The starting design was a 125-residue nanobody, modelled against an L,D-transpeptidase family protein from Hyphomicrobiales.

Target: SVKKAPPKLSSKMMAQMSVKSMRPESPVLVRIFKQESELEVWKIDKTGNYALLKTYPMCRWSGKLGPKMKTGDRQAPEGFYHVSAGMLNPNSQYYVSFNLGYPNRLESALGYTGEALMVHGACSSSGCYAMTDAQVGEIYAIVARALQGGQDRFQVQAYPFRMTARNMVAHRNDPNMPFWKTLKEGYDYFEVTR

Starting nanobody: DVQLVESGGGSVQAGGSLRLSCAASGKTSRIFVMGWFRQAPGKEREGVAAGRRYTGTTYYADSVKGRFTVSLDNAENTVYLQMNSLKPEDTALYYCAAELLPFSPEPNYEDEYYWGQGTQVTVSS

Its CDR3 stretched from the target's Leu106 across the strands carrying Phe80 and Gln155 to the helix around Glu185. CDR2 lay against target Met69, Glu107 and Phe179, while binder Val33 and Phe37 covered target Leu106. Nothing here was measured: structures and outcomes alike are computed predictions. Numbering is sequential along each chain, not by an antibody scheme.

## Candidate 1: position 108

Where p.Asn108His was made, predicted affinity slipped. The CDR3 asparagine had rested against target Gln151 and Asp152, hydrogen-bonding to the latter's backbone. A histidine ring may fit that loop less neatly, but the variant could not be placed reliably. The starting design stayed.

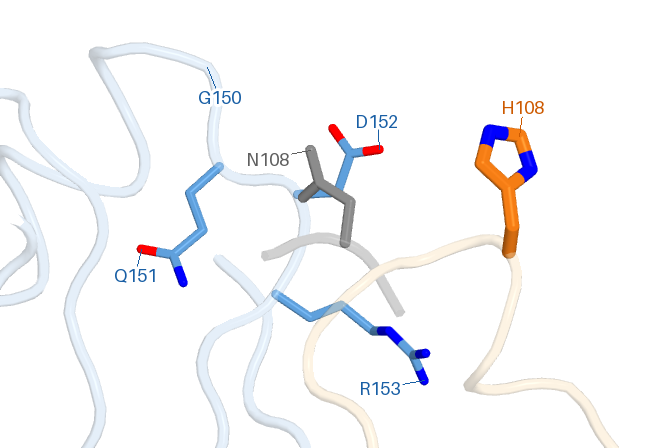
The p.Asn108His swap laid onto the earlier pose, with the old side chain gray, the new one orange and target Gly150 to Arg153 blue. Only one of the repeated predictions is pictured each time, with dashes for its possible hydrogen bonds; only those that persist from model to model count as bonds in the text.

## Candidate 2: position 52

The way I read the prediction, p.Arg52Asn was a large loss for binding. In CDR2, Arg52 had leaned on target Tyr102 and formed a salt bridge with Glu107. No dependable pose emerged, but a short, neutral asparagine presumably could replace neither its reach nor its charge. The swap was dropped.

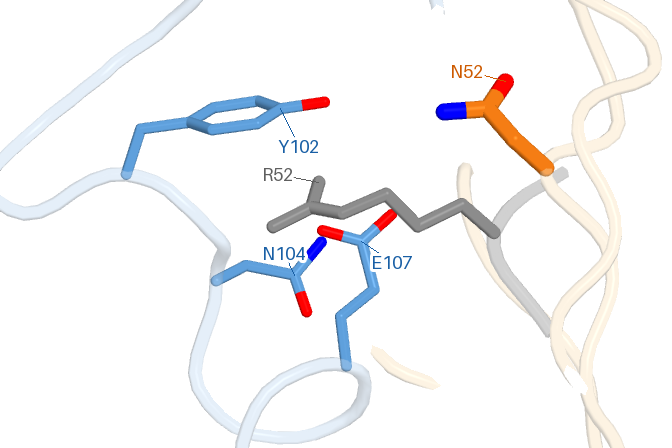
The p.Arg52Asn swap beside target Tyr102, Asn104 and Glu107.

## Candidate 3: positions 59 and 101

With p.Tyr59His and p.Leu101Ala installed, the nanobody was predicted to be an inferior binder. Tyr59 in CDR2 had hydrogen-bonded to target Tyr102 and Glu107 and lain against Tyr112, while Leu101 in CDR3 only grazed target Thr182 and Leu183. The new pose was uncertain, and neither swap could be blamed individually. The pair was set aside.

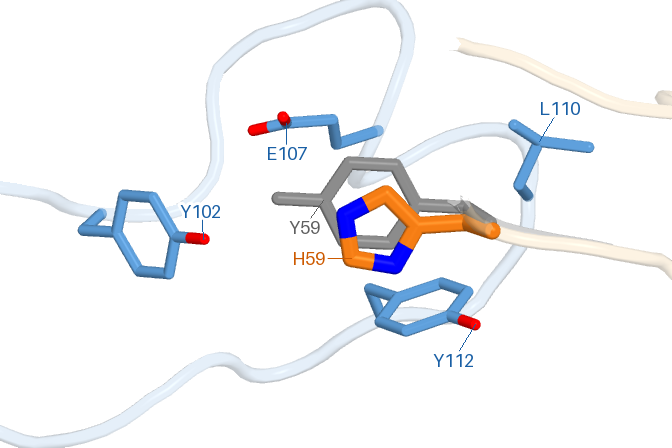
The p.Tyr59His swap overlaid on the earlier pose, with target Tyr102, Glu107, Leu110 and Tyr112.

## Candidate 4: positions 59 and 101

The binder was altered by p.Tyr59His and p.Leu101Trp, and its modelled grip tightened. His59 kept the contacts with target Glu107 and Tyr112 but not the bond to Tyr102. Trp101 spread over target Gly79, Phe80, Phe179 and Leu183. Elsewhere, binder Pro105 settled against target Tyr50, and binder Tyr54 lost its hydrogen bond to target Thr182.

Only position 101 distinguished this from the previous candidate, so tryptophan outdid alanine there, probably by filling a hydrophobic hollow. Both swaps went forward in the best design so far.

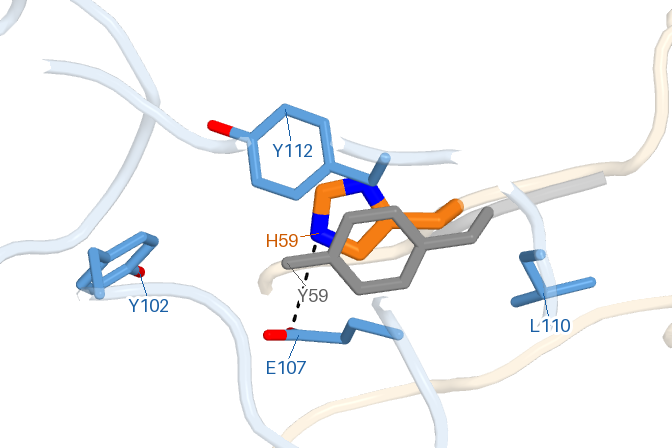
The p.Tyr59His swap among target Tyr102, Glu107, Leu110 and Tyr112.

## Candidate 5: position 102

Taken alone, p.Pro102Leu looked likely, by prediction, to bind far less tightly than the best design so far. This CDR3 proline had sat against target Phe80 and His82, its backbone hydrogen-bonded to Gln155. The variant had no trustworthy placement; I suspect the proline ring supplied both a compact fit and a useful bend. Proline stayed.

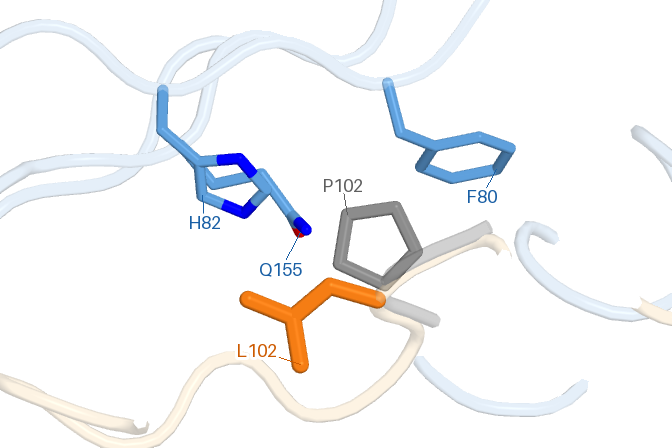
The p.Pro102Leu swap with target Phe80, His82 and Gln155.

## Candidate 6: positions 101 and 102

Where p.Trp101Leu and p.Pro102Leu were made together, computed affinity fell steeply. Of tryptophan's target partners, Leu101 retained only Phe80. Leu102 kept target His82 and the Gln155 bond but left Phe80. Binder Tyr109 gained contacts with target His82 and Arg153, while binder Tyr54 and Asn108 lost some of theirs. Poorer packing around Phe80 may explain the result, though the proline swap had already been very costly by itself. Neither was kept.

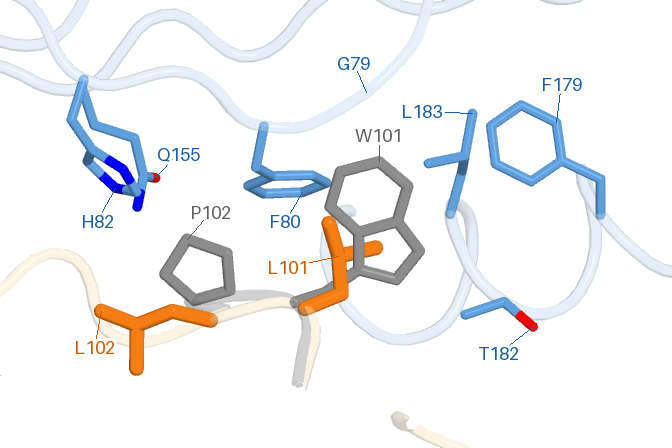
The p.Trp101Leu and p.Pro102Leu swaps with target residues including Phe80, His82, Gln155 and Phe179.

## Candidate 7: position 57

As I see it, p.Thr57Ile was a gain for predicted binding. The CDR2 threonine had hydrogen-bonded to the backbone of target Met69; isoleucine instead nestled along Lys68, Met69 and Lys70. Methionine and the hydrocarbon stems of lysines offer nonpolar surface, which plausibly repaid the lost bond. Binder Arg52 also gained a hydrogen bond to target Tyr102, while binder Tyr54 left target Thr182. Ile57 was carried forward.

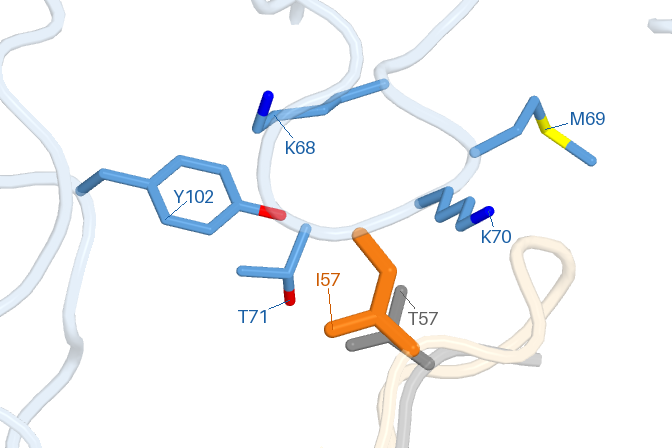
The p.Thr57Ile swap beside target Lys68 to Thr71 and Tyr102.

## Candidate 8: positions 52 and 109

With p.Arg52Leu and p.Tyr109Trp in place, the design was predicted to be a far poorer binder. Leucine could not reproduce Arg52's salt bridge to target Glu107 or its side-chain hydrogen bonding to Tyr102. Tyr109 in CDR3 had bonded to target Arg153 through its own backbone. Losing the arginine could suffice, given candidate 2, but the pose was unresolved and tryptophan's share unknown. Both were discarded.

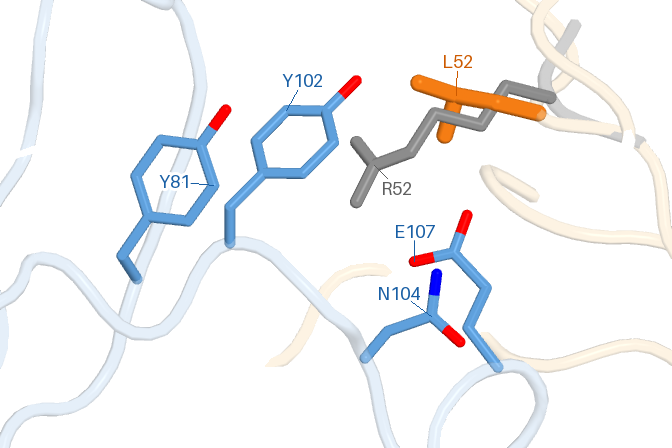
The p.Arg52Leu swap overlaid on the earlier pose, with target Tyr81, Tyr102, Asn104 and Glu107.

## Candidate 9: positions 33 and 103

The binder received p.Val33Tyr and p.Phe103Gly, and its modelled grip loosened greatly. Val33 in CDR1 had touched target Asn104 and Leu106, and Phe103 in CDR3 had lain against target Phe80, Thr182, Glu185 and Gly186. Tyrosine might crowd the first site, and glycine might slacken the loop at the second. With both changed and no credible pose, I could not separate these explanations. Neither went forward.

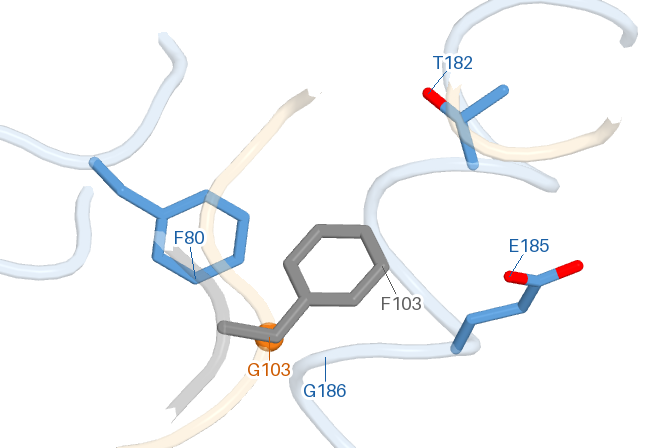
The p.Phe103Gly swap with target Phe80, Thr182, Glu185 and Gly186.

## Candidate 10: position 56

On its own, p.Gly56Ser gave a variant that the prediction suggested might well bind more tightly than the best design so far. Glycine had made no consistent target contact. Now both Ser56 and its CDR2 neighbour Ile57 formed backbone-to-backbone hydrogen bonds with target Met69, although binder Arg52 lost its bonds to target Tyr102. Since the new bonds were main-chain ones, serine probably helped by steadying the loop's shape. It was kept.

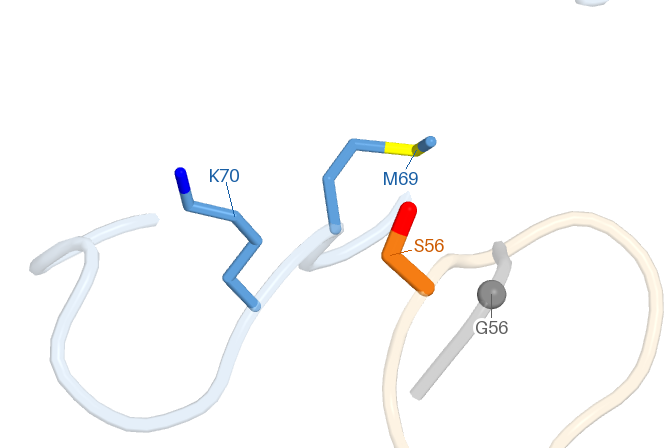
The p.Gly56Ser swap beside target Met69 and Lys70.

## Candidate 11: position 54

Where p.Tyr54Arg was made, expected affinity dropped sharply. The CDR2 tyrosine had rested on target Pro178 and Phe179, a nonpolar patch well suited to an aromatic ring. A flexible, charged arginine seems a poor match, though the variant's placement was too uncertain to show this. Tyrosine remained.

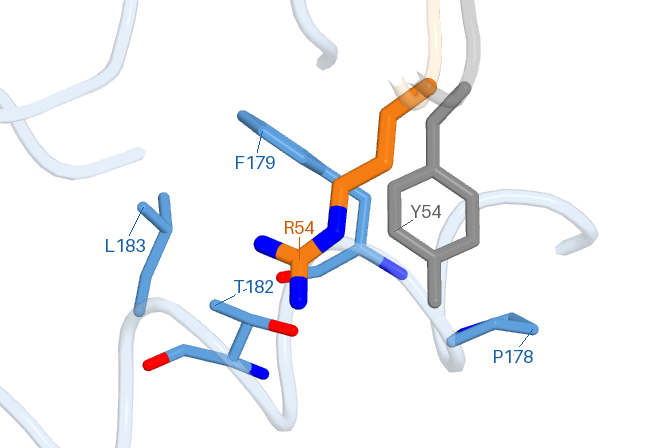
The p.Tyr54Arg swap overlaid on the earlier pose, with target Pro178, Phe179, Thr182 and Leu183.

## Candidate 12: position 32

To my eye, p.Phe32Tyr was a non-event for predicted binding. Either ring at this CDR1 position lay against target Asn104, and the added hydroxyl found no evident partner. Binder Tyr113 picked up a hydrogen bond to target Arg105 without apparent benefit. The swap was not adopted.

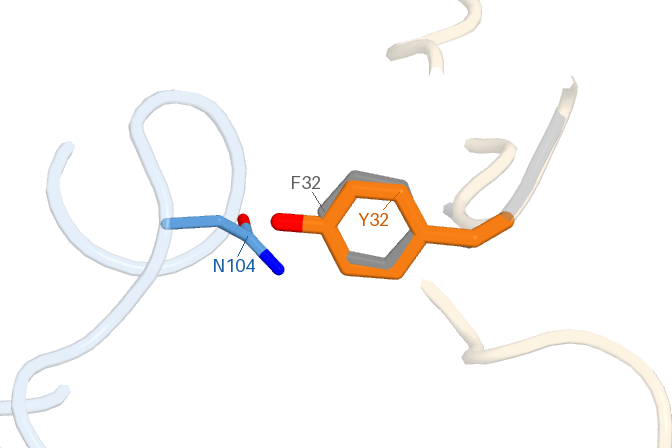
The p.Phe32Tyr swap next to target Asn104.

## Candidate 13: position 55

With p.Thr55Phe installed, the nanobody was computed to be a much weaker binder. Thr55 in CDR2 had fitted against target Pro67 and Met69. The ring kept Pro67 but exchanged Met69 for Lys68 and Phe179. Binder Tyr54, Trp101 and Pro105 lost packing against target Pro178, Tyr81 and Tyr50, respectively, suggesting that the bulk disturbed the wider fit. Threonine stayed.

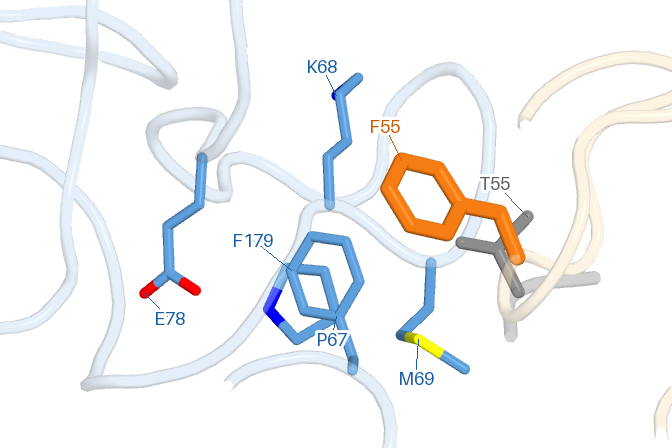
The p.Thr55Phe swap with target Pro67, Lys68, Met69, Glu78 and Phe179.

## Candidate 14: position 55

The binder was changed by p.Thr55Tyr, and its predicted hold became far looser. Like phenylalanine, tyrosine met target Pro67, Lys68 and Phe179 and abandoned Met69. It added a hydrogen bond to the backbone of target Glu78, but binder Ile57 lost its backbone bond to Met69, and binder Trp101 left target Tyr81. This site apparently had little tolerance for a large ring, and the swap was dropped.

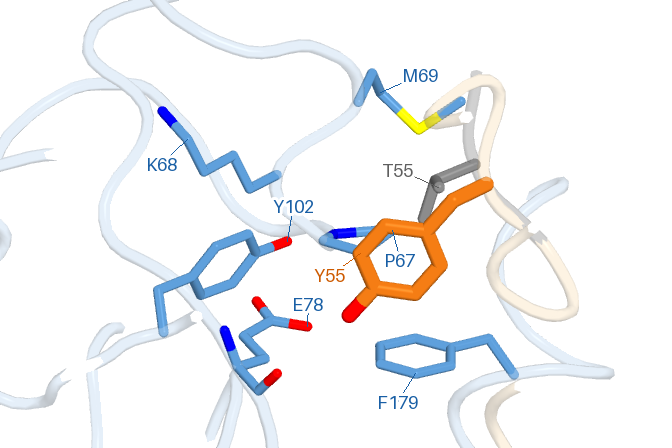
The p.Thr55Tyr swap with target Pro67 to Met69, Glu78, Tyr102 and Phe179.

## Candidate 15: positions 103 and 113

Taken together, p.Phe103Tyr and p.Tyr113Phe gave a variant that, as modelled, might well bind about as tightly as the best design so far. Tyr103 traded target Thr182 for Tyr189 and hydrogen-bonded to Glu185. Further along CDR3, Phe113 lay against target Arg105 as tyrosine had. Binder Trp101 gained target Thr182 and Leu183 but lost Tyr81. These exchanges seemingly balanced, and neither swap was retained.

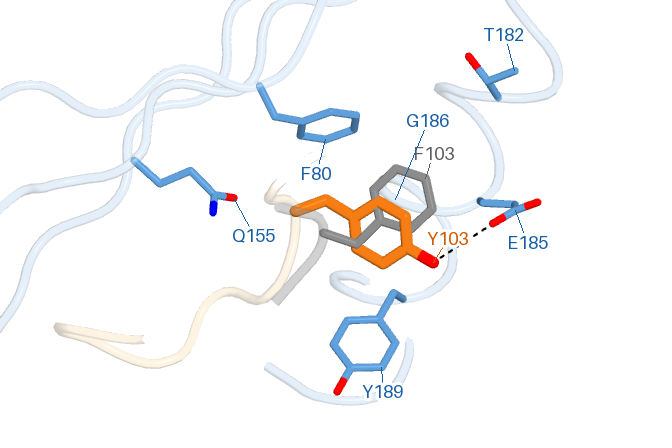
The p.Phe103Tyr swap with target residues including Phe80, Thr182, Glu185 and Tyr189.

## Candidate 16: position 103

Where p.Phe103Ser was made, predicted affinity was roughly preserved. Serine gave up the ring's packing against target Phe80 and the adjacent helix, merely brushing Glu185, Gly186 and Tyr189, and binder Pro102 lost its bond to target Gln155. A new salt bridge from binder Arg30 to target Glu185 may have compensated, but the contacts did not fully explain such tolerance. Phenylalanine stayed.

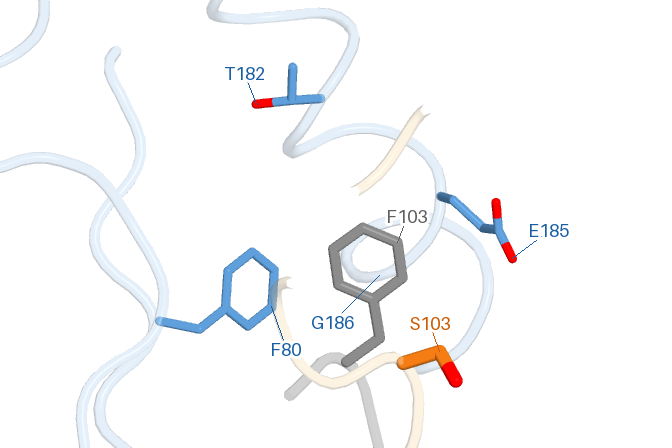
The p.Phe103Ser swap with target Phe80, Thr182, Glu185 and Gly186.

## The final design and what the target favors

The best design overall was candidate 10, carrying p.Gly56Ser, p.Thr57Ile, p.Tyr59His and p.Leu101Trp. It was predicted to bind far better than the start, with a confidently modelled interface.

Final nanobody: DVQLVESGGGSVQAGGSLRLSCAASGKTSRIFVMGWFRQAPGKEREGVAAGRRYTSITHYADSVKGRFTVSLDNAENTVYLQMNSLKPEDTALYYCAAELWPFSPEPNYEDEYYWGQGTQVTVSS

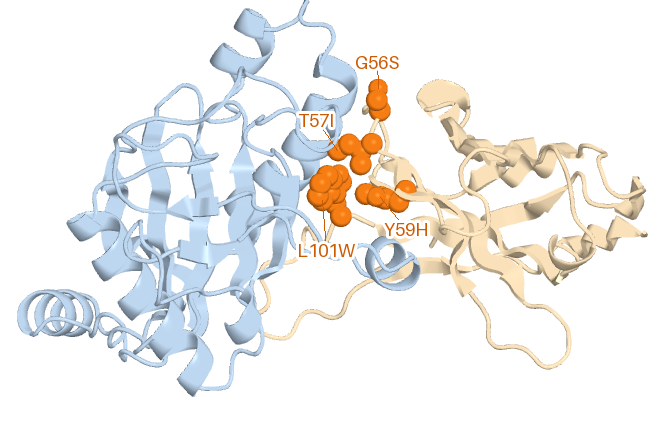
The whole final complex, with the target pale blue, the binder pale orange and side chains that differ from the start as orange spheres.

In the binder's CDR3, the predictions favored a large aromatic at 101 and proline at 102, both against target Phe80. In CDR2 they favored arginine at 52 for target Glu107, tyrosine at 54 for target Pro178 and Phe179, and a compact Thr55, a backbone-bonding Ser56 and a hydrophobic Ile57 along the target's Met69 loop. Binder His59 maintained a bond to Glu107, though its own worth was never isolated. Binder position 32 accepted either ring tried, and 103 tolerated even serine.

The changes the predictions argued against were replacing binder Arg52 with a shorter neutral residue, or placing arginine at 54, a large ring at 55, leucine at 102 or, less severely, histidine at 108.